Substitutions in an antibody Fv designed against FlhD

The target was FlhD, a transcriptional activator of flagellar genes in Pseudomonadota. The site comprised its N-terminal helical segment and a second stretch where a helix runs into a loop.

Target sequence: MTGQGDIFDAIAEFNRAYLVLAQRILRIDYEQGKRQLGISDAIAASIDALTLDQIDELAAGGELVCEFRAENAPGRA

Starting heavy (HC) and light (LC) variable domains: VH: QVQLQESGPGLVKPSQTLSLTCSFSGFSLLGFLLPIGWIRQPSGKGLEWLAYITGNGNAYYNPSLKSRLTISKDTSKNQVSLKITSVTAADTAVYFCARLANRYFKYWGQGTLVTVSS VL: DIQMTQSTSSLSASVGDRVTITCRASQRISKRLAWYQQKPGKAVKLLIYYASKLQSGVPSRFSGSGSGTDYTLTISSLQQEDFATYFCQQRYSLPLTFGQGTKLEIK

Structure prediction before any mutation:
Amino acid sequence: MTGQGDIFDAIAEFNRAYLVLAQRILRIDYEQGKRQLGISDAIAASIDALTLDQIDELAAGGELVCEFRAENAPGRA
Amino acid sequence: QVQLQESGPGLVKPSQTLSLTCSFSGFSLLGFLLPIGWIRQPSGKGLEWLAYITGNGNAYYNPSLKSRLTISKDTSKNQVSLKITSVTAADTAVYFCARLANRYFKYWGQGTLVTVSS
Amino acid sequence: DIQMTQSTSSLSASVGDRVTITCRASQRISKRLAWYQQKPGKAVKLLIYYASKLQSGVPSRFSGSGSGTDYTLTISSLQQEDFATYFCQQRYSLPLTFGQGTKLEIK
């Protein structure tokens, strides 16, 4: 009945894993990382600059930090 | 260092609308991407959560205030606002804004006193 | 709504004492609980989250424990700066709710 807390924990865990991976990808090869992640330069620069504490804070925002890439969205041709 | 600062009218007459603003600094990228909420504390009493708004603009409200609340954000100014309509003496309190992490109130402002008096 | 109860409103102690403050939820909250410290004229400070995890920068003399409906905050050796009001908060479900607070006073 009051399972919303469980979903918020799951979202935070997912977000943290995504941000850590995204930052790693960008630090290996920034330009290829942008293409692999499908993100703008502004978003990439922001992710690259995050500290681990900032990643934890952003991950705990209660909403997913990423979305489907437009070409992969369910229901599109 | 993240800092939050509340701004409010100090004194409001009954039946009017109370407007509060939370300004935050020291973390401009994340300042508007993170949830910001409002909590109040009447003199000598406990804490009551009022509302929070997410980075994407989704708002959540305490139902006990029967939709008298409106929370909004202005990302260009790094500000979050709370309005409470039709105030009474029961709305006299210190009002805090705070940044949430996973629905815990991680960083709090100093609070601003609002008195509802004729 | 989940009610949070701190049965002790005021507690007297001396520097060096071990202090325990309790909090009870009206239903199981699966450790989705935080502890806060409030001093007059100061911003409220998060001490403990997820029932037992210490927030960065908080002294290790603070600890939290509990499960189900019953939770505790412990200060292992009370310091002068620890005299304050302490309250718990659940985040298991909306609305977010707080205990009424326990004021820790110098004896």

Residues were numbered sequentially along each chain. All structures and effects came from comparing computed predictions, and none was measured. Each step was made on, and compared with, the parent, meaning the best design so far.

Step 1 made HC N56H in CDR-H2, where the asparagine lay against target Glu63 and hydrogen-bonded to it. The model indicated an interface of about equal strength. Histidine, also a hydrogen-bond donor, kept both contacts.

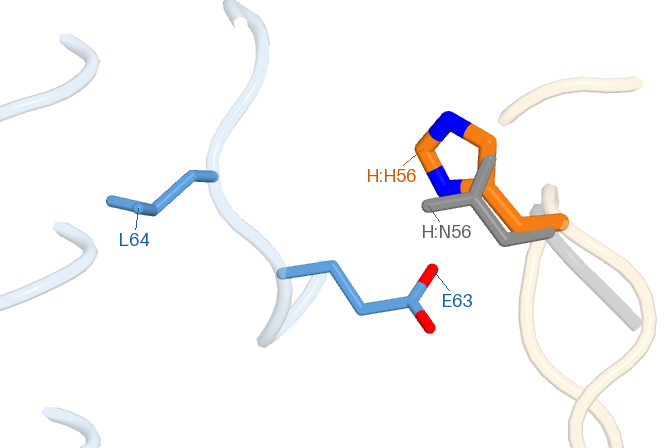
HC N56H near target Glu63 and Leu64, with the old side chain gray, the new one orange and target residues blue. These views use one predicted model apiece and draw its polar contacts as dashes; the discussion ignores those that don't recur across predictions.

Step 2, HC L30M, replaced a CDR-H1 leucine resting on target Leu50, Gln54 and Leu58. Predicted binding was flat. Methionine made no lasting contact, suggesting that this patch contributed little.

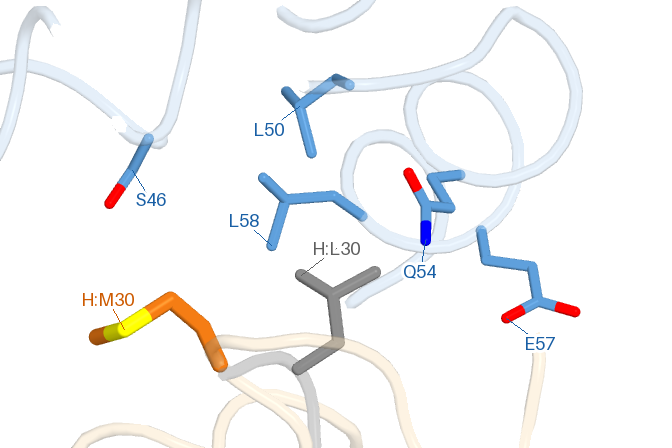
HC L30M near target Ser46, Leu50, Gln54, Glu57 and Leu58.

Step 3 combined HC L29F + HC Y107W + LC R91G. HC Leu29 grazed target Ser46, HC Tyr107 hydrogen-bonded to target Glu57, and LC Arg91 bonded to the target's Gly5 backbone and formed a salt bridge with its Asp9. The variant was predicted to associate less readily than the parent. It could not be placed reliably, so removal of the salt bridge was only one possible cause.

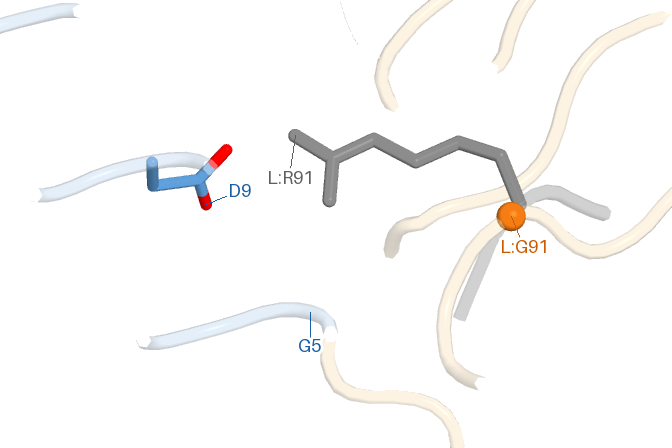
LC R91G near target Gly5 and Asp9.

Step 4, HC P35H, replaced a CDR-H1 proline seated against target Gly61. Relative to the parent, modelled binding was weaker. No dependable arrangement emerged, but a glycine allows close approach, and histidine may have been too large for the space.

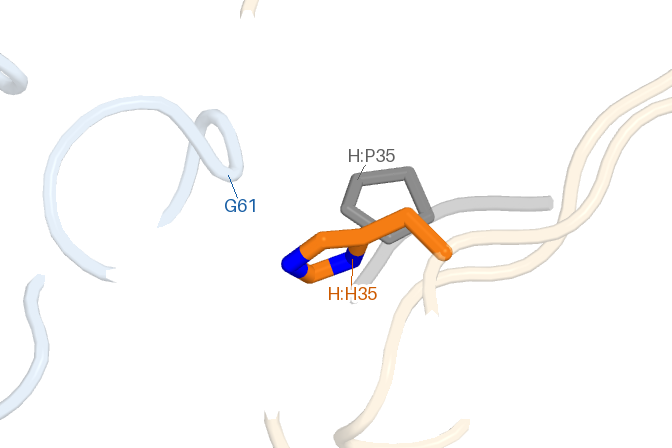
HC P35H near target Gly61.

Step 5 made HC L29H + HC L34I + LC R32H. HC Leu29 grazed target Ser46, HC Leu34 lay on target Glu57 and Leu58, and LC Arg32 formed salt bridges with target Asp6 and Asp9. The model left interface strength about unchanged. HC His29 hydrogen-bonded to target Ser46, HC Ile34 kept the leucine's contacts, and LC His32 touched target Gly5 and hydrogen-bonded to Asp6. These gains may have offset the loss of the salt bridges and of nearby hydrogen bonds to target Gly5 and Asp9.

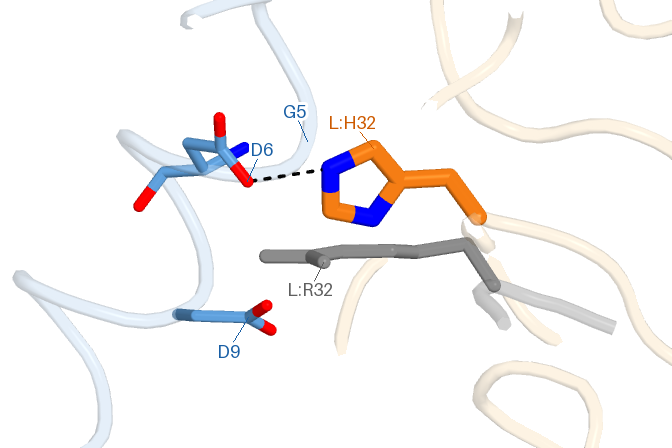
LC R32H near target Gly5, Asp6 and Asp9.

Step 6, HC P35Y, again replaced the proline against target Gly61. Predicted binding fell sharply. The complex was again uncertain, consistent with little room for an aromatic ring or a need for proline's rigidity. The starting design remained the parent.

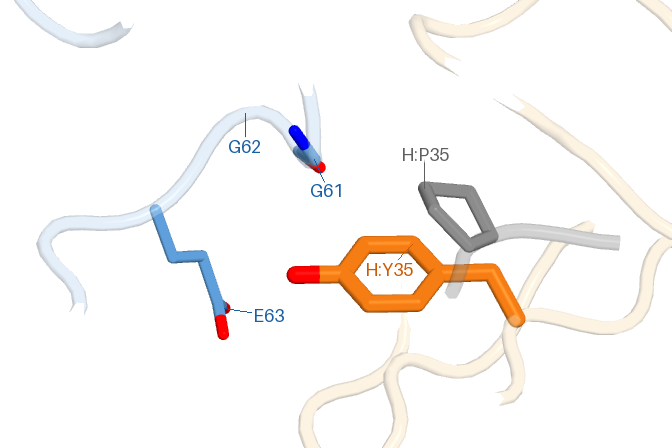
HC P35Y near target Gly61, Gly62 and Glu63.

Step 7 made HC N102K in CDR-H3, where asparagine hydrogen-bonded to target Asp9 and, backbone to backbone, to target Ala60. The variant was expected to associate more readily and became the parent. Lysine kept the backbone bond, formed a salt bridge with target Asp9 and lay against Ala12 and Ala60, while HC Lys106 gained packing against target Glu57. Lysine probably suited this spot because its charged tip met an acid while its hydrocarbon stem covered small nonpolar residues.

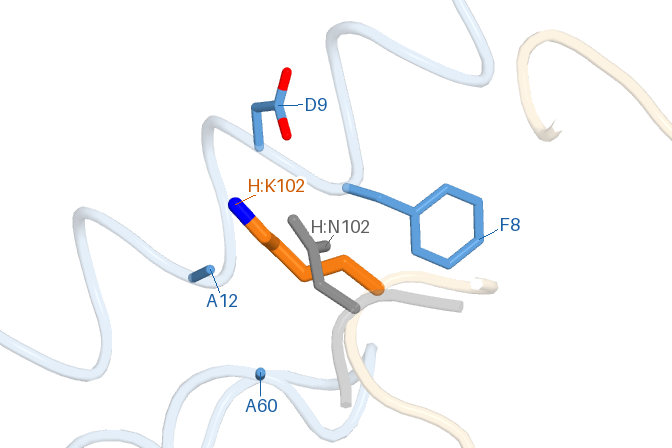
HC N102K near target Phe8, Asp9, Ala12 and Ala60.

Step 8 combined HC R103M + LC R91Y + LC Y92Q. In the parent, HC Arg103 rested on target Phe8, LC Arg91 paired with target Asp9, and LC Tyr92 brushed target Gln4. Modelled binding was stronger than the parent's, and all three substitutions were carried forward. HC Met103 contacted target Gln4 and Phe8, and the LC Gln92 backbone bonded to those of target Gln4 and Gly5. LC Tyr91 gave up the salt bridge and only grazed target Gly5. Nonpolar methionine plausibly suited the phenyl ring, but the step did not separate the three contributions.

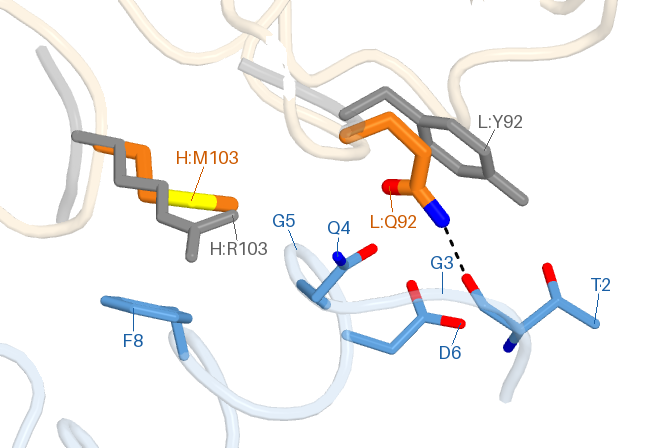
LC Y92Q and HC R103M near target Gln4, Gly5, Asp6 and Phe8.

Step 9 made HC T54H + HC G55Y + HC Y107I. HC Thr54 lay against target Glu63 and hydrogen-bonded to it, while HC Gly55 and HC Tyr107 skimmed target Glu63 and Glu57, respectively. The model indicated a greatly weakened interface. HC His54 lost the hydrogen bond, HC Tyr55 only brushed target Leu58 and Val65, and HC Ile107 made no persistent contact. Although HC Tyr60 gained a bond to target Glu63, HC Lys102 lost packing against target Phe8 and Asp9. Added bulk in CDR-H2 may have shifted the binder, though no single substitution could be blamed.

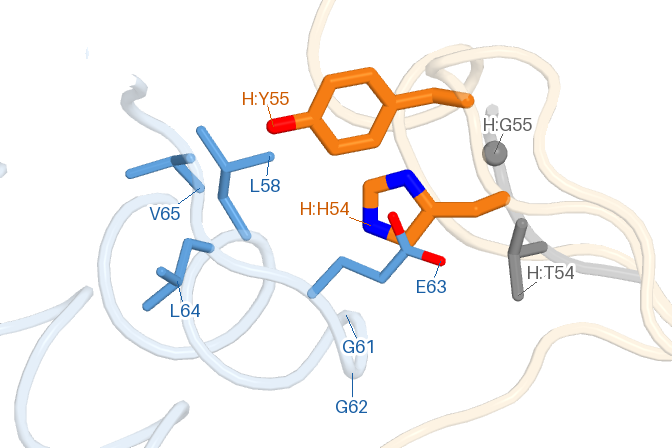
HC T54H and HC G55Y near target Leu58, Gly61, Glu63 and Val65.

Step 10 applied HC N56H to the current parent, whose asparagine still touched and hydrogen-bonded to target Glu63. Predicted binding stayed level. Histidine kept these contacts and added a backbone hydrogen bond to the same residue, without evident benefit.

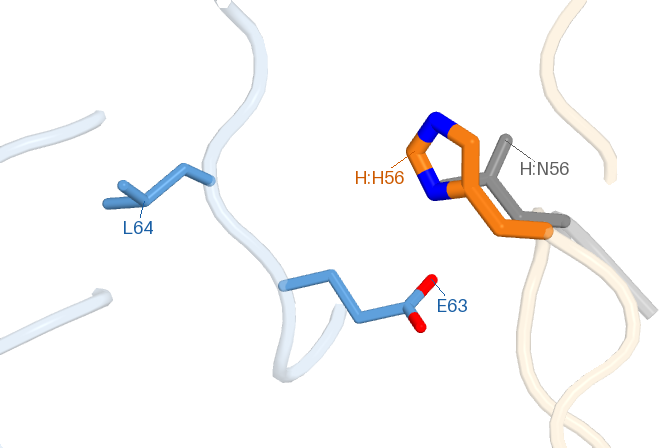
HC N56H near target Glu63 and Leu64.

Step 11, LC Q92Y, restored the original CDR-L3 tyrosine where glutamine made backbone bonds with target Gln4 and Gly5. The variant was predicted to associate far less readily than the parent. Tyrosine retained those bonds and added contacts with target Gly3, while HC Lys102 lost contact with target Phe8. This isolated a preference for glutamine over tyrosine in this background, although the contacts did not explain its size.

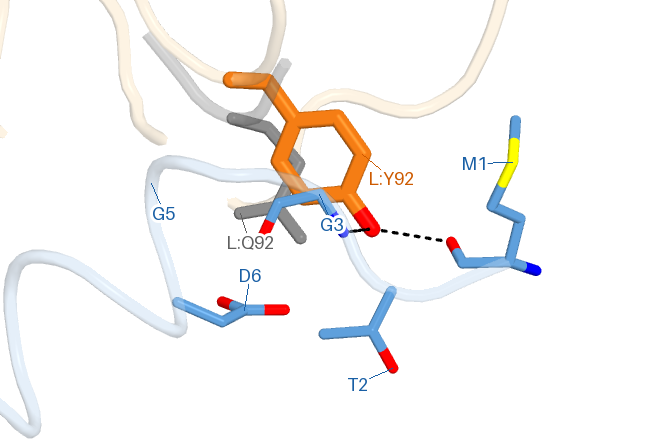
LC Q92Y near target Met1, Thr2, Gly3, Gly5 and Asp6.

Step 12, HC N56R, replaced the asparagine hydrogen-bonded to target Glu63. Against the parent, computed binding was about equivalent. Arginine touched the glutamate with neither a hydrogen bond nor a salt bridge, suggesting that the original bond was dispensable.

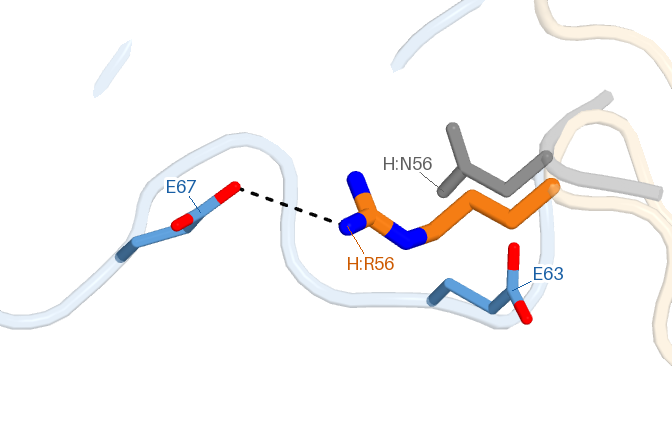
HC N56R near target Glu63 and Glu67.

Step 13 made HC N56K at the same contact with target Glu63. The model showed little change in interface strength. Lysine lay against the glutamate, bonded to it through its own backbone and also bonded to the backbone of target Leu64. Positive charge again produced no salt bridge, which may explain the lack of gain.

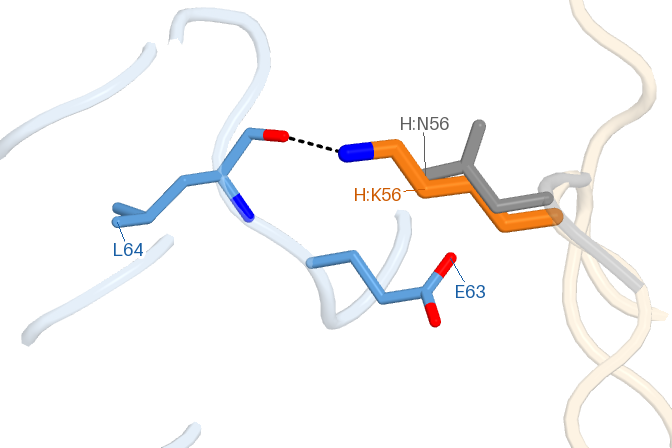
HC N56K near target Glu63 and Leu64.

Step 14, HC Y52F, removed the hydroxyl from a CDR-H2 tyrosine that scarcely reached target Phe8. Predicted binding rose, and the variant became the parent. Phenylalanine settled against target Phe8, HC Asn56 regained a backbone bond to target Glu63, and HC Lys102 regained contact with target Ala12. Without the polar hydroxyl, the two rings probably met more easily.

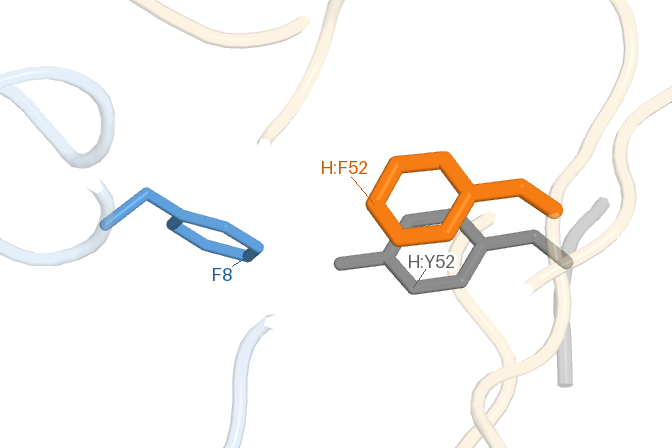
HC Y52F near target Phe8.

Step 15 combined HC F32D + HC A101L + LC R32Y. HC Phe32 had no stable contact, HC Ala101 grazed target Ala60, and LC Arg32 bonded to the target's Gly5 backbone and formed salt bridges with its Asp6 and Asp9. The variant was expected to associate much less readily than the parent. HC Asp32 stayed unengaged, HC Leu101 contacted target Glu57 and Ala60, and LC Tyr32 hydrogen-bonded to target Asp6 but lost both salt bridges. LC Gln92 also lost a bond to target Asp6. Lost charge pairing may have contributed, but histidine had been tolerated at LC position 32 in step 5, so tyrosine's bulk or either HC substitution could also have been responsible.

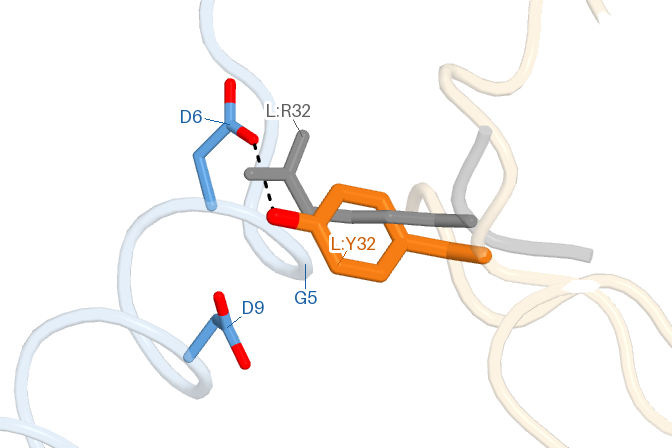
LC R32Y near target Gly5, Asp6 and Asp9.

Step 16 repeated HC N56H, with the asparagine now bonded to target Glu63 through both backbone and side chain. Modelled binding was comparable to the parent's. Histidine preserved those contacts, which probably mattered more than the links to target Asp6 lost by LC Arg32 and LC Gln92, and the parent was retained.

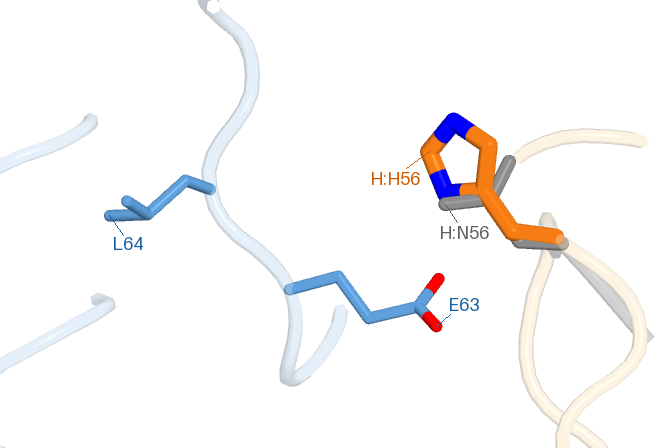
HC N56H near target Glu63 and Leu64.

The best design came from step 14 and carried HC Y52F + HC N102K + HC R103M + LC R91Y + LC Y92Q. Its interface was modelled with confidence, and its predicted binding was far stronger than the starting design's.

Final sequences: VH: QVQLQESGPGLVKPSQTLSLTCSFSGFSLLGFLLPIGWIRQPSGKGLEWLAFITGNGNAYYNPSLKSRLTISKDTSKNQVSLKITSVTAADTAVYFCARLAKMYFKYWGQGTLVTVSS VL: DIQMTQSTSSLSASVGDRVTITCRASQRISKRLAWYQQKPGKAVKLLIYYASKLQSGVPSRFSGSGSGTDYTLTISSLQQEDFATYFCQQYQSLPLTFGQGTKLEIK

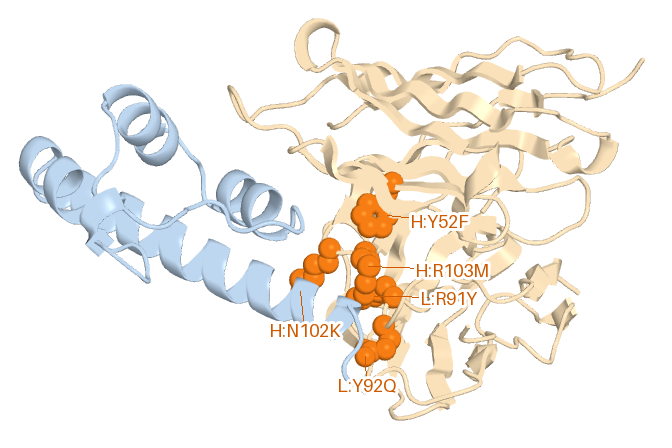
The final complex, with the target pale blue, the binder pale orange and side chains that differ from the start as orange spheres.

Overall, the predictions favored a binder that surrounded target Phe8 with nonpolar groups and met the neighboring acids with positive charge. HC Phe52, HC Met103 and the stem of HC Lys102 covered the ring, while the lysine's tip paired with target Asp9 and LC Arg32 with target Asp6 and Asp9. LC Gln92 held the target backbone at Gln4 and Gly5. Single substitutions directly supported HC Phe52, HC Lys102 and LC Gln92.

On the second stretch, the favored design kept HC Leu34 and the charged HC Arg99 at target Glu57, compact HC Pro35 at target Gly61, and small hydrogen-bond donors, HC Thr54 and HC Asn58, at target Glu63. HC position 56 accepted several polar or basic side chains without gain. The predictions disfavored aromatic rings at HC position 35 and tyrosine at LC position 92. Less specifically, they disfavored the combinations that enlarged HC positions 54 and 55, put glycine at LC position 91 or put tyrosine at LC position 32.